# Side-chain swaps in a minibinder against YxjM

The target is the histidine kinase domain of the sensor kinase YxjM from Bacillus subtilis. All structures here are predicted, and each outcome comes from comparing computed interfaces, with nothing measured.

Target sequence: DIHDSIGHELTSVIVQLQSLPYILKSSKEDSEKVIQNVLSVARECLQEVRSVVHQMGRSESMVGLTALRGLIHQVEERSGLHVSLDTAGLSEESWPPNVSETIYRILQEALTNIIRHADASHAAAVISNDKSHLYVTITDDGQFTGSLTYGFGLTGMKERAEKAGGSLTFSAVQPSGLKIELSLPLMT

Starting design: MAEIIATLDQMFGAVDQIERIINDYIASGEPMSDHAKRRINAYIDLFDRLGYRLMRLIEEYARELAQ

Structure prediction before any mutation:
Amino acid sequence: DIHDSIGHELTSVIVQLQSLPYILKSSKEDSEKVIQNVLSVARECLQEVRSVVHQMGRSESMVGLTALRGLIHQVEERSGLHVSLDTAGLSEESWPPNVSETIYRILQEALTNIIRHADASHAAAVISNDKSHLYVTITDDGQFTGSLTYGFGLTGMKERAEKAGGSLTFSAVQPSGLKIELSLPLMT
Amino acid sequence: MAEIIATLDQMFGAVDQIERIINDYIASGEPMSDHAKRRINAYIDLFDRLGYRLMRLIEEYARELAQ
Repeated sequence: DIHDSIGHELTSVIVQLQSLPYILKSSKEDSEKVIQNVLSVARECLQEVRSVVHQMGRSESMVGLTALRGLIHQVEERSGLHVSLDTAGLSEESWPPNVSETIYRILQEALTNIIRHADASHAAAVISNDKSHLYVTITDDGQFTGSLTYGFGLTGMKERAEKAGGSLTFSAVQPSGLKIELSLPLMT
Repeated sequence: MAEIIATLDQMFGAVDQIERIINDYIASGEPMSDHAKRRINAYIDLFDRLGYRLMRLIEEYARELAQ
């Protein structure tokens, strides 16, 4: 079942990628939007594969906070972006799998958008909880351009948070940057 | 498990390279060269080969868990 699930996702990615040469023959404006969608879908499918692979490892350290630290390390190695993580307000580090996955994907998408669009040098993630909810705030010191592509990423993250029973909002930061605020329930 | 994660990272890398080539084309406004098209296809082929390797590694890992 895990093998079949990963195989289906990889096949979907291959089909999406194989469409790119034909799309490049279209008009420039239509090609750019379609290409961005194809690449976004491909990455989303690979994230599903990554999630299944991590579940196969059956390590509690690959769930929750440890996975987020690993993601941050990977981003810092691949880019010049410095990412700080503040967990002073966090008292619960063992999170339901759907909560852990949701945070991981939202943080990954947020950091990807920052690298691609914000021209930022620093980002910060703050994670805290109360008895019923986990709260994540992600900020950057770059520029929020309001581009259509960035808006699609924010909408997708909001939908993902809502599917997990939570909420996501965003706002501009003074003097510059974007703030993303995520709330997720810890109880079913 | 380390080999599985490394292979998956390489697959993300292949997608990143395809995107970079396409974005350079879009930014330039020039018709995409045959060389650029061949490079995109080469990364797609690499991705496909990495996918087969990933599936083999997952099958091997699953067998080890069953023992």

The 67-residue binder lays two helices against a helical face of the target. On its first helix, Ile4, Leu8 and Phe12 cover the target's stretch from Leu46 to Val53, while Asp9 pairs with target Arg50, and Asp16 and Glu19 with target Arg43. On its second helix, Ile44, Phe47, Leu54, Met55 and Ile58 follow a nonpolar strip that includes target Ile6, Leu10, Ile14 and Leu17. Each round is compared with the parent sequence, the best design up to that point.

## Round 1

When the swap Glu59 to Thr enters the parent sequence, predicted binding holds steady. Glu59, on the binder's second helix, hydrogen bonds to target His3. The variant cannot be placed reliably, but the level result suggests that this bond contributes little. The parent keeps Glu59.

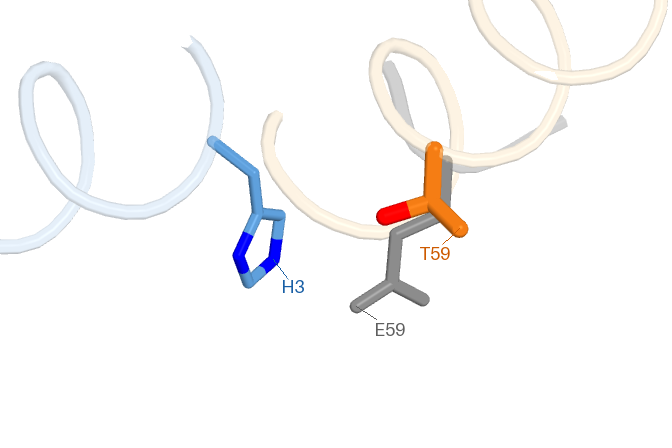
Glu59 to Thr, overlaid on the parent's pose near target His3, with the old side chain gray, the new one orange and target residues blue. Dashes in these pictures mark polar contacts in a single prediction; only those that persist from model to model count as bonds in the text.

## Round 2

For Leu54 to Pro, modelled binding is lower. Leu54 rests against target Leu10, and the variant has no dependable pose. Proline lacks the backbone hydrogen a helix needs, so it probably distorts the second helix as well as removing a nonpolar contact. Leu54 stays.

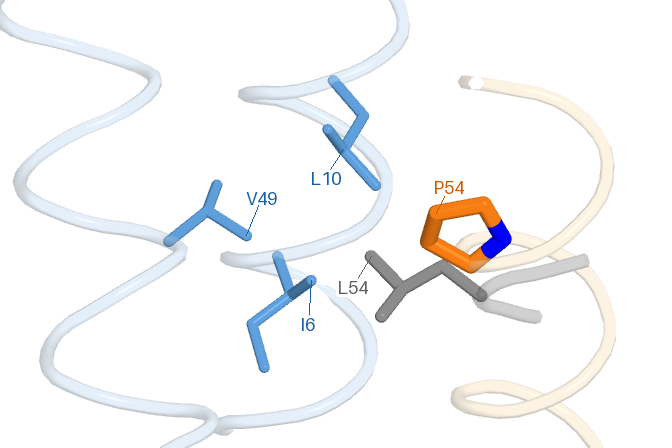
Leu54 to Pro, with target Ile6, Leu10 and Val49.

## Round 3

The swap is Met55 to Lys, and the predicted outcome is a loss of affinity. Met55 reaches from the second helix to target His3, Ile6, Gly7 and Leu10. The lysine's placement is uncertain, but burying a charge on this largely nonpolar patch is likely to be costly. The swap is dropped.

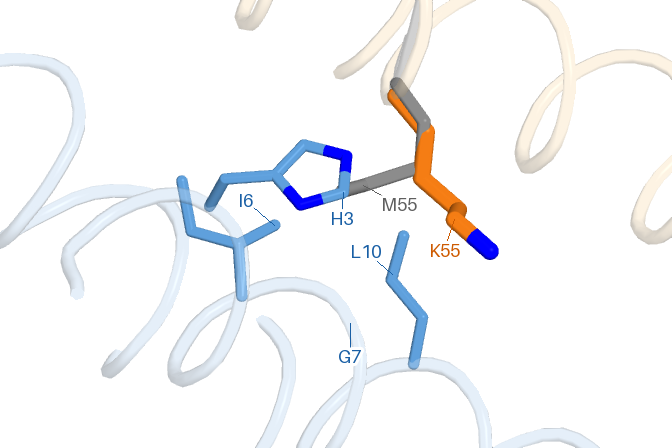
Met55 to Lys, overlaid on the parent's pose, with target His3, Ile6, Gly7 and Leu10.

## Round 4

With Gly13 to Ala, computed binding is preserved. Neither residue makes a lasting target contact from this spot on the first helix, and elsewhere binder Ile44 loses touch with target Gln18. Alanine generally suits a helix better than glycine, but no benefit shows here, so Gly13 remains.

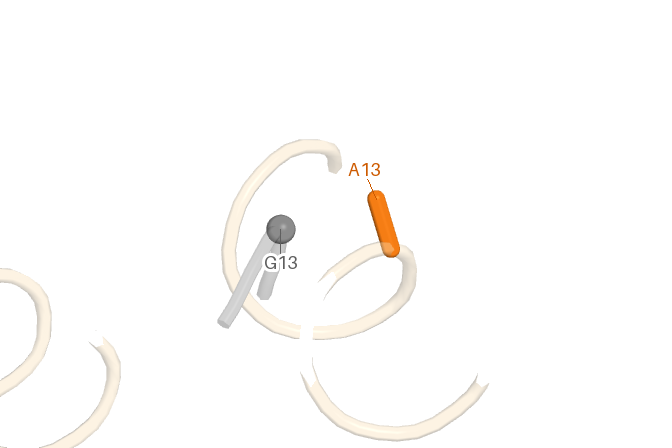
Gly13 to Ala, with no target residue near enough to draw.

## Round 5

When Ile40 to Val is introduced, predicted binding declines. Ile40, on the second helix, only grazes target Leu24, and the variant's pose is unresolved. So faint a contact does not explain the loss. Ile40 is retained.

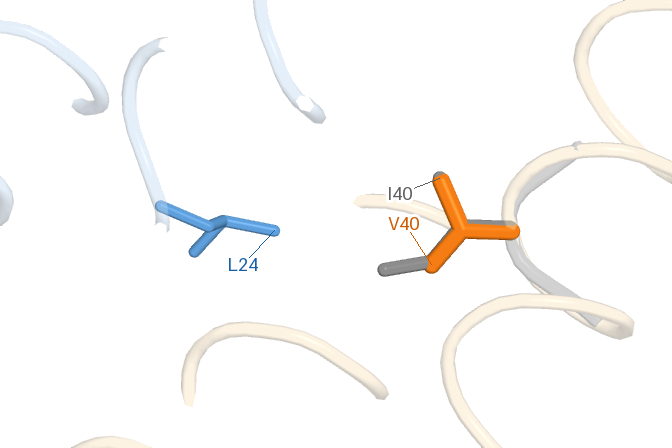
Ile40 to Val, overlaid on the parent's pose beside target Leu24.

## Round 6

For Glu19 to Ile, expected binding is lower. Glu19 lies against target Leu39 and forms a salt bridge with target Arg43. No reliable pose emerges for the variant. Isoleucine cannot pair with arginine, which may be the cost in this binding orientation. The parent is unchanged.

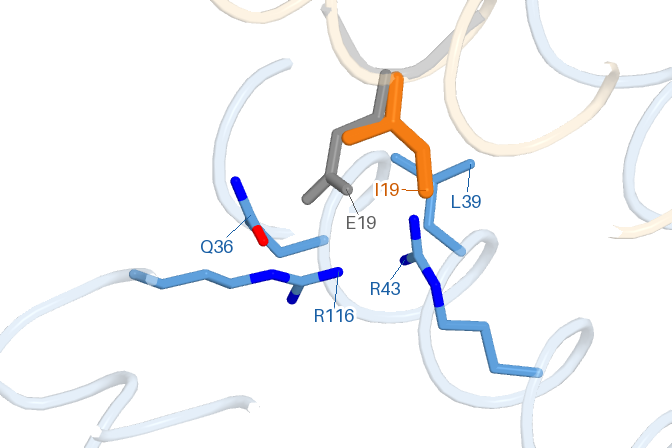
Glu19 to Ile, overlaid on the parent's pose, with target Gln36, Leu39, Arg43 and Arg116.

## Round 7

Val15 to Asp brings a predicted loss of affinity. Val15, midway along the first helix, leans on target Arg43. Aspartate might seem a natural partner for arginine, but the variant settles into no clear pose. A plausible reading is that this site needs nonpolar packing and tolerates a buried charge poorly. Aspartate is set aside.

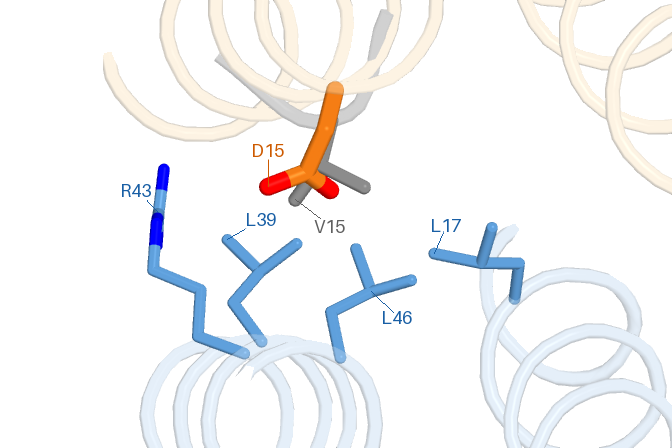
Val15 to Asp, overlaid on the parent's pose, with target Leu17, Leu39, Arg43 and Leu46.

## Round 8

With Ile4 to Val, modelled binding is diminished. Ile4 meets target Val53 near the start of the first helix. The variant's contacts are uncertain, though valine is one carbon smaller and may fall short of that partner. Ile4 stays.

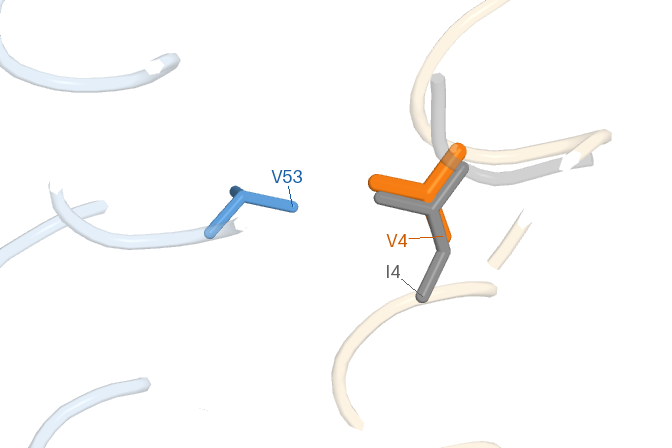
Ile4 to Val, beside target Val53.

## Round 9

When Glu19 to Lys goes into the parent sequence, predicted binding holds steady. The binder adopts a different pose, however. Where Glu19 meets target Leu39 and Arg43, Lys19 hydrogen bonds to target His3 and touches target Met56. The tie therefore says little about whether lysine fits the original site, and Glu19 is kept.

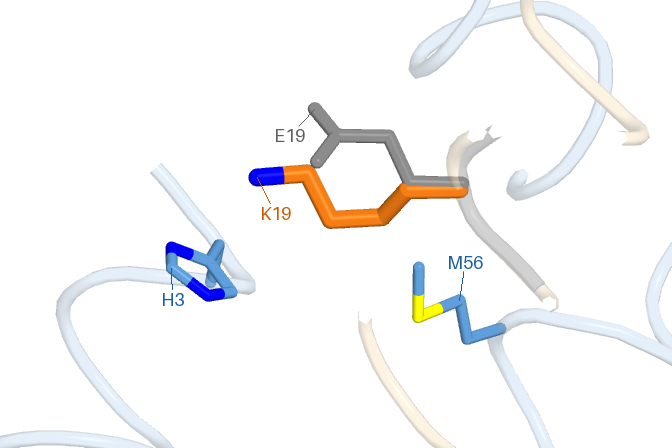
Glu19 to Lys, with the parent overlaid on the new pose near target His3 and Met56.

## Round 10

For Ile26 to Phe, computed binding is far higher. At the end of the first helix, Ile26 touches only target Glu32, whereas Phe26 spreads across target Lys28, Glu32 and Ile35. Binder Tyr25 and Ser28 gain backbone hydrogen bonds to target Lys28, and Tyr25 also rests against it. At the other end, binder Glu59 lets go of target His3. The broad ring seems to seat this whole corner more closely, and the variant becomes the parent sequence.

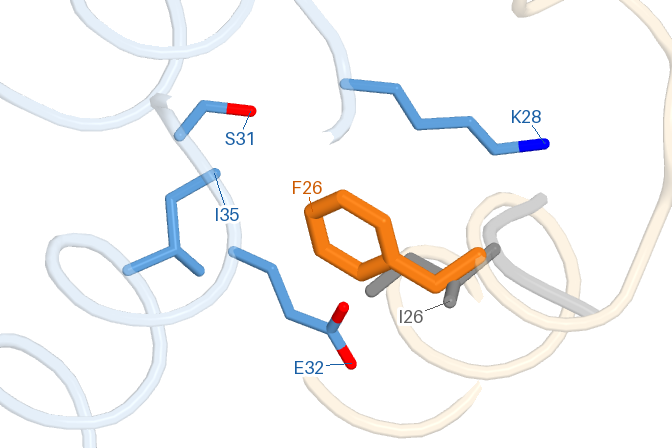
Ile26 to Phe, with the earlier binder overlaid on the new pose, among target Lys28, Ser31, Glu32 and Ile35.

## Round 11

The swap is Tyr25 to Ile, and the prediction is a large loss of affinity. Tyr25 lies against target Leu24 and Lys28, with a backbone hydrogen bond to the latter, while Ile25 holds no lasting contact. Binder Ser28 also loses its bond to target Lys28, and binder Asp48 leaves target Ile14. The tyrosine ring probably helps position the neighboring backbone. Tyr25 stays.

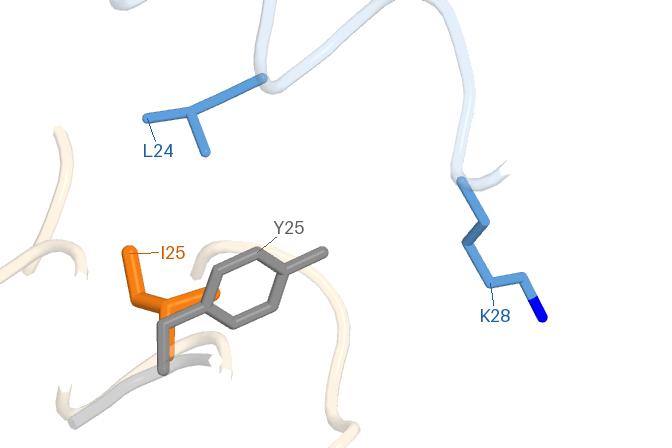
Tyr25 to Ile, with target Leu24 and Lys28.

## Round 12

With Tyr25 to Trp, predicted binding is diminished. Trp25 still reaches target Leu24, which may be why it costs less than isoleucine. Its packing against target Lys28 is gone, though, along with both backbone hydrogen bonds to that residue. Ring shape appears to matter as well as aromatic character, and the parent keeps tyrosine.

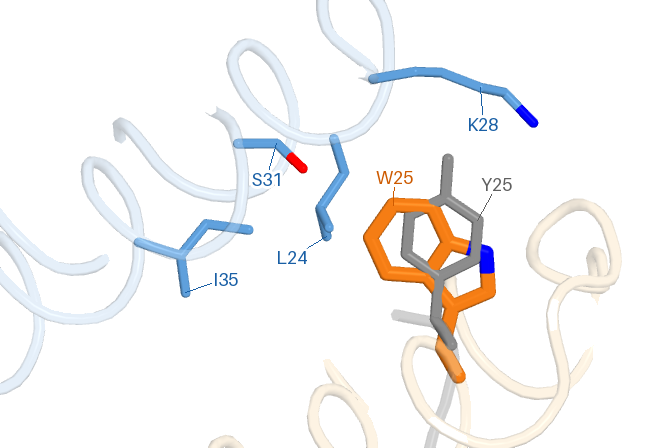
Tyr25 to Trp, with target Leu24, Lys28, Ser31 and Ile35.

## Round 13

When Leu8 to Tyr is introduced, modelled binding declines sharply. In the current parent, Leu8 on the first helix nestles among target Leu46, Val49, Arg50 and Val53. The variant cannot be placed with confidence; a long ring with a polar tip probably overfills this mostly nonpolar site. Leu8 remains.

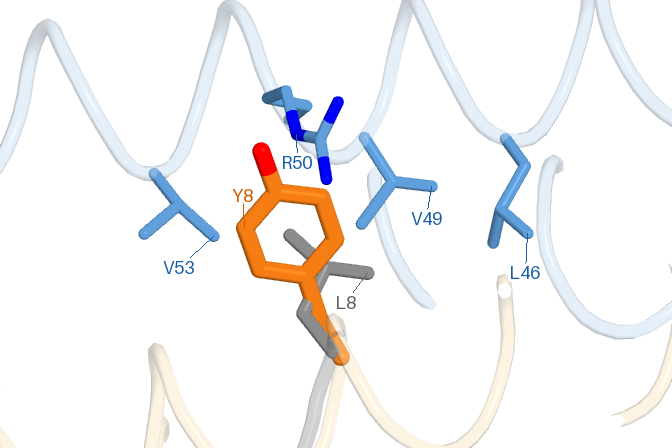
Leu8 to Tyr, overlaid on the parent's pose, with target Leu46, Val49, Arg50 and Val53.

## Round 14

For Met55 to Thr, expected binding is lower. Methionine spans target His3, Ile6, Gly7 and Leu10, but threonine only brushes Leu10. New contacts from binder Met1 to target Val53 and binder Met11 to target Leu46 do not compensate. Together with round 3, this suggests a need for both length and nonpolar character. Met55 stays.

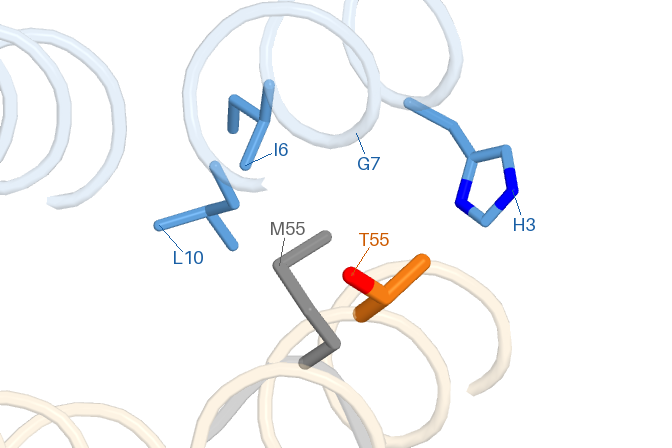
Met55 to Thr, with target His3, Ile6, Gly7 and Leu10.

## Round 15

Phe26 to Leu gives a predicted loss of affinity. Leu26 keeps target Lys28 and Glu32 but misses Ile35, as isoleucine does at this position. The ring's reach toward that nonpolar target residue is a likely part of its advantage, and Phe26 is retained.

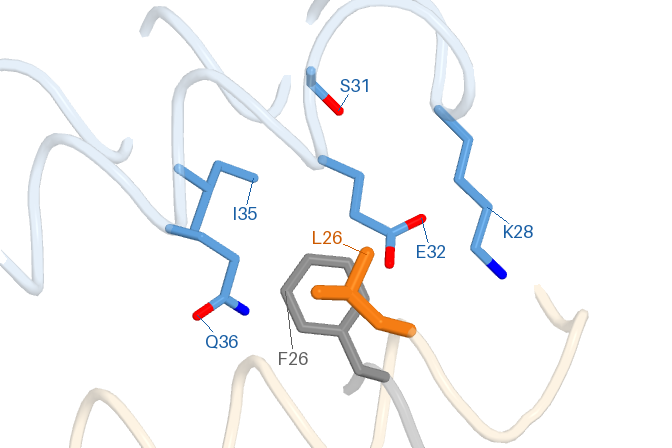
Phe26 to Leu, with target Lys28, Ser31, Glu32, Ile35 and Gln36.

## Round 16

With Glu30 to Gly, computed binding is preserved. Glu30, in the loop between the binder's helices, hardly meets target Lys28, while Gly30 makes a backbone hydrogen bond to it. Binder Glu59 also regains its bond to target His3. These additions bring no clear net benefit, so the swap is not carried forward.

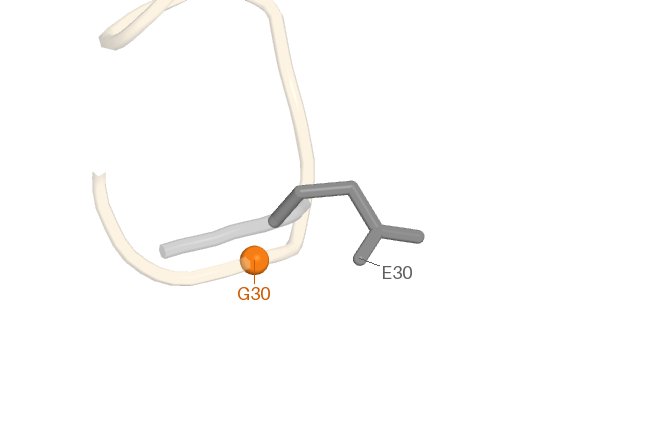
Glu30 to Gly, with no target residue close enough to be shown.

## Round 17

When Val15 to Leu enters the parent sequence, predicted binding improves. Val15 in this parent touches target Leu17 and Arg43, and Leu15 touches target Ala42 and Arg43. Binder Met11 gains target Leu46, and binder Ile22 gains target Leu20 and Leu39, although binder Asp48 leaves target Ile14. The longer nonpolar side chain probably fills the space between the helices better, consistent with aspartate's poor showing. Leu15 joins Phe26 in the parent.

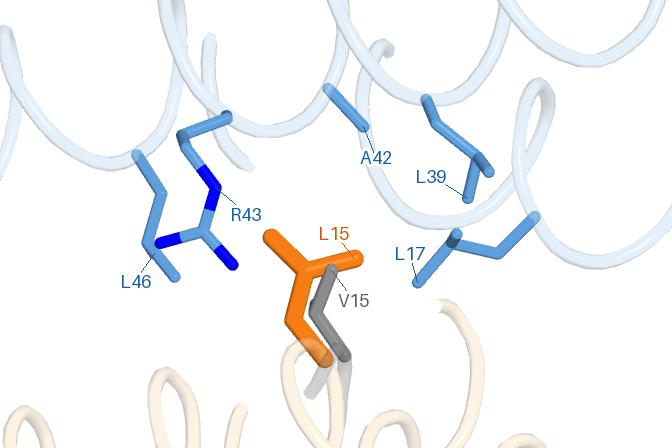
Val15 to Leu, with target Leu17, Leu39, Ala42, Arg43 and Leu46.

## Round 18

For Ile5 to Asp, modelled binding is higher. Ile5, early in the first helix, merely skims target Val53. Asp5 forms a salt bridge with target Arg50 and a hydrogen bond with target His54. Among nearby shifts, binder Met1 trades target Met56 for His54, and binder Phe12 trades target Arg50 for Arg43. The gain plausibly comes from replacing an underused nonpolar group with a complementary charge. Asp5 is carried forward.

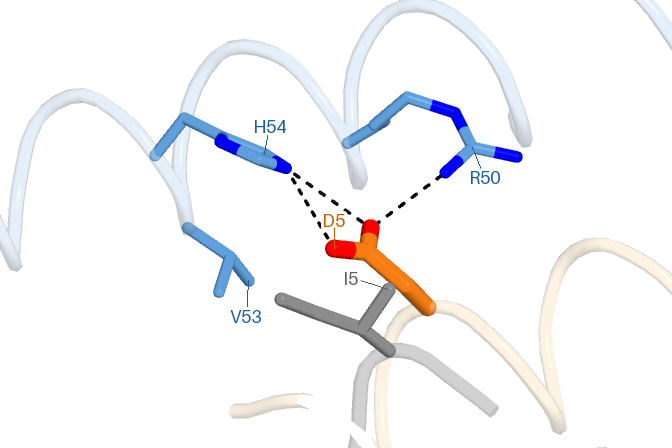
Ile5 to Asp, with target Arg50, Val53 and His54.

## What the target wants from a binder

The best design combines Ile5 to Asp, Val15 to Leu and Ile26 to Phe. Its interface is modelled with confidence, and its predicted binding is far better than that of the starting design.

Final sequence: MAEIDATLDQMFGALDQIERIINDYFASGEPMSDHAKRRINAYIDLFDRLGYRLMRLIEEYARELAQ

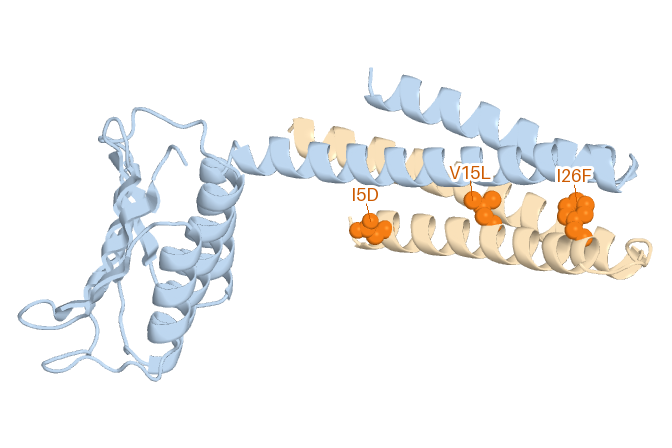
The final complex, with the target pale blue, the binder pale orange and the side chains changed from the start as orange spheres.

The predictions favor a nonpolar core of well-matched sizes: binder Ile4 against target Val53, binder Leu8 against target Leu46 and Val49, binder Leu15 by target Ala42, and the long binder Met55 across target Ile6 and Leu10. Near the binder's loop, they favor the rings of Tyr25 and Phe26, both meeting target Lys28. Acidic residues line the core, with binder Asp5 and Asp9 facing target Arg50, and binder Asp16 and Glu19 facing target Arg43. Binder Asp9 and Asp16, like the broadly packed Phe12 and Phe47, are supported by modelled contacts alone, since no swap tests them.

In the binder, the predictions disfavor lysine at 55, aspartate at 15, isoleucine at 19, proline at 54 and smaller side chains at 4, 26, 40 or 55. Tryptophan is a poor substitute for Tyr25, and the largest predicted penalties come from isoleucine at that position and from bulky tyrosine in place of Leu8.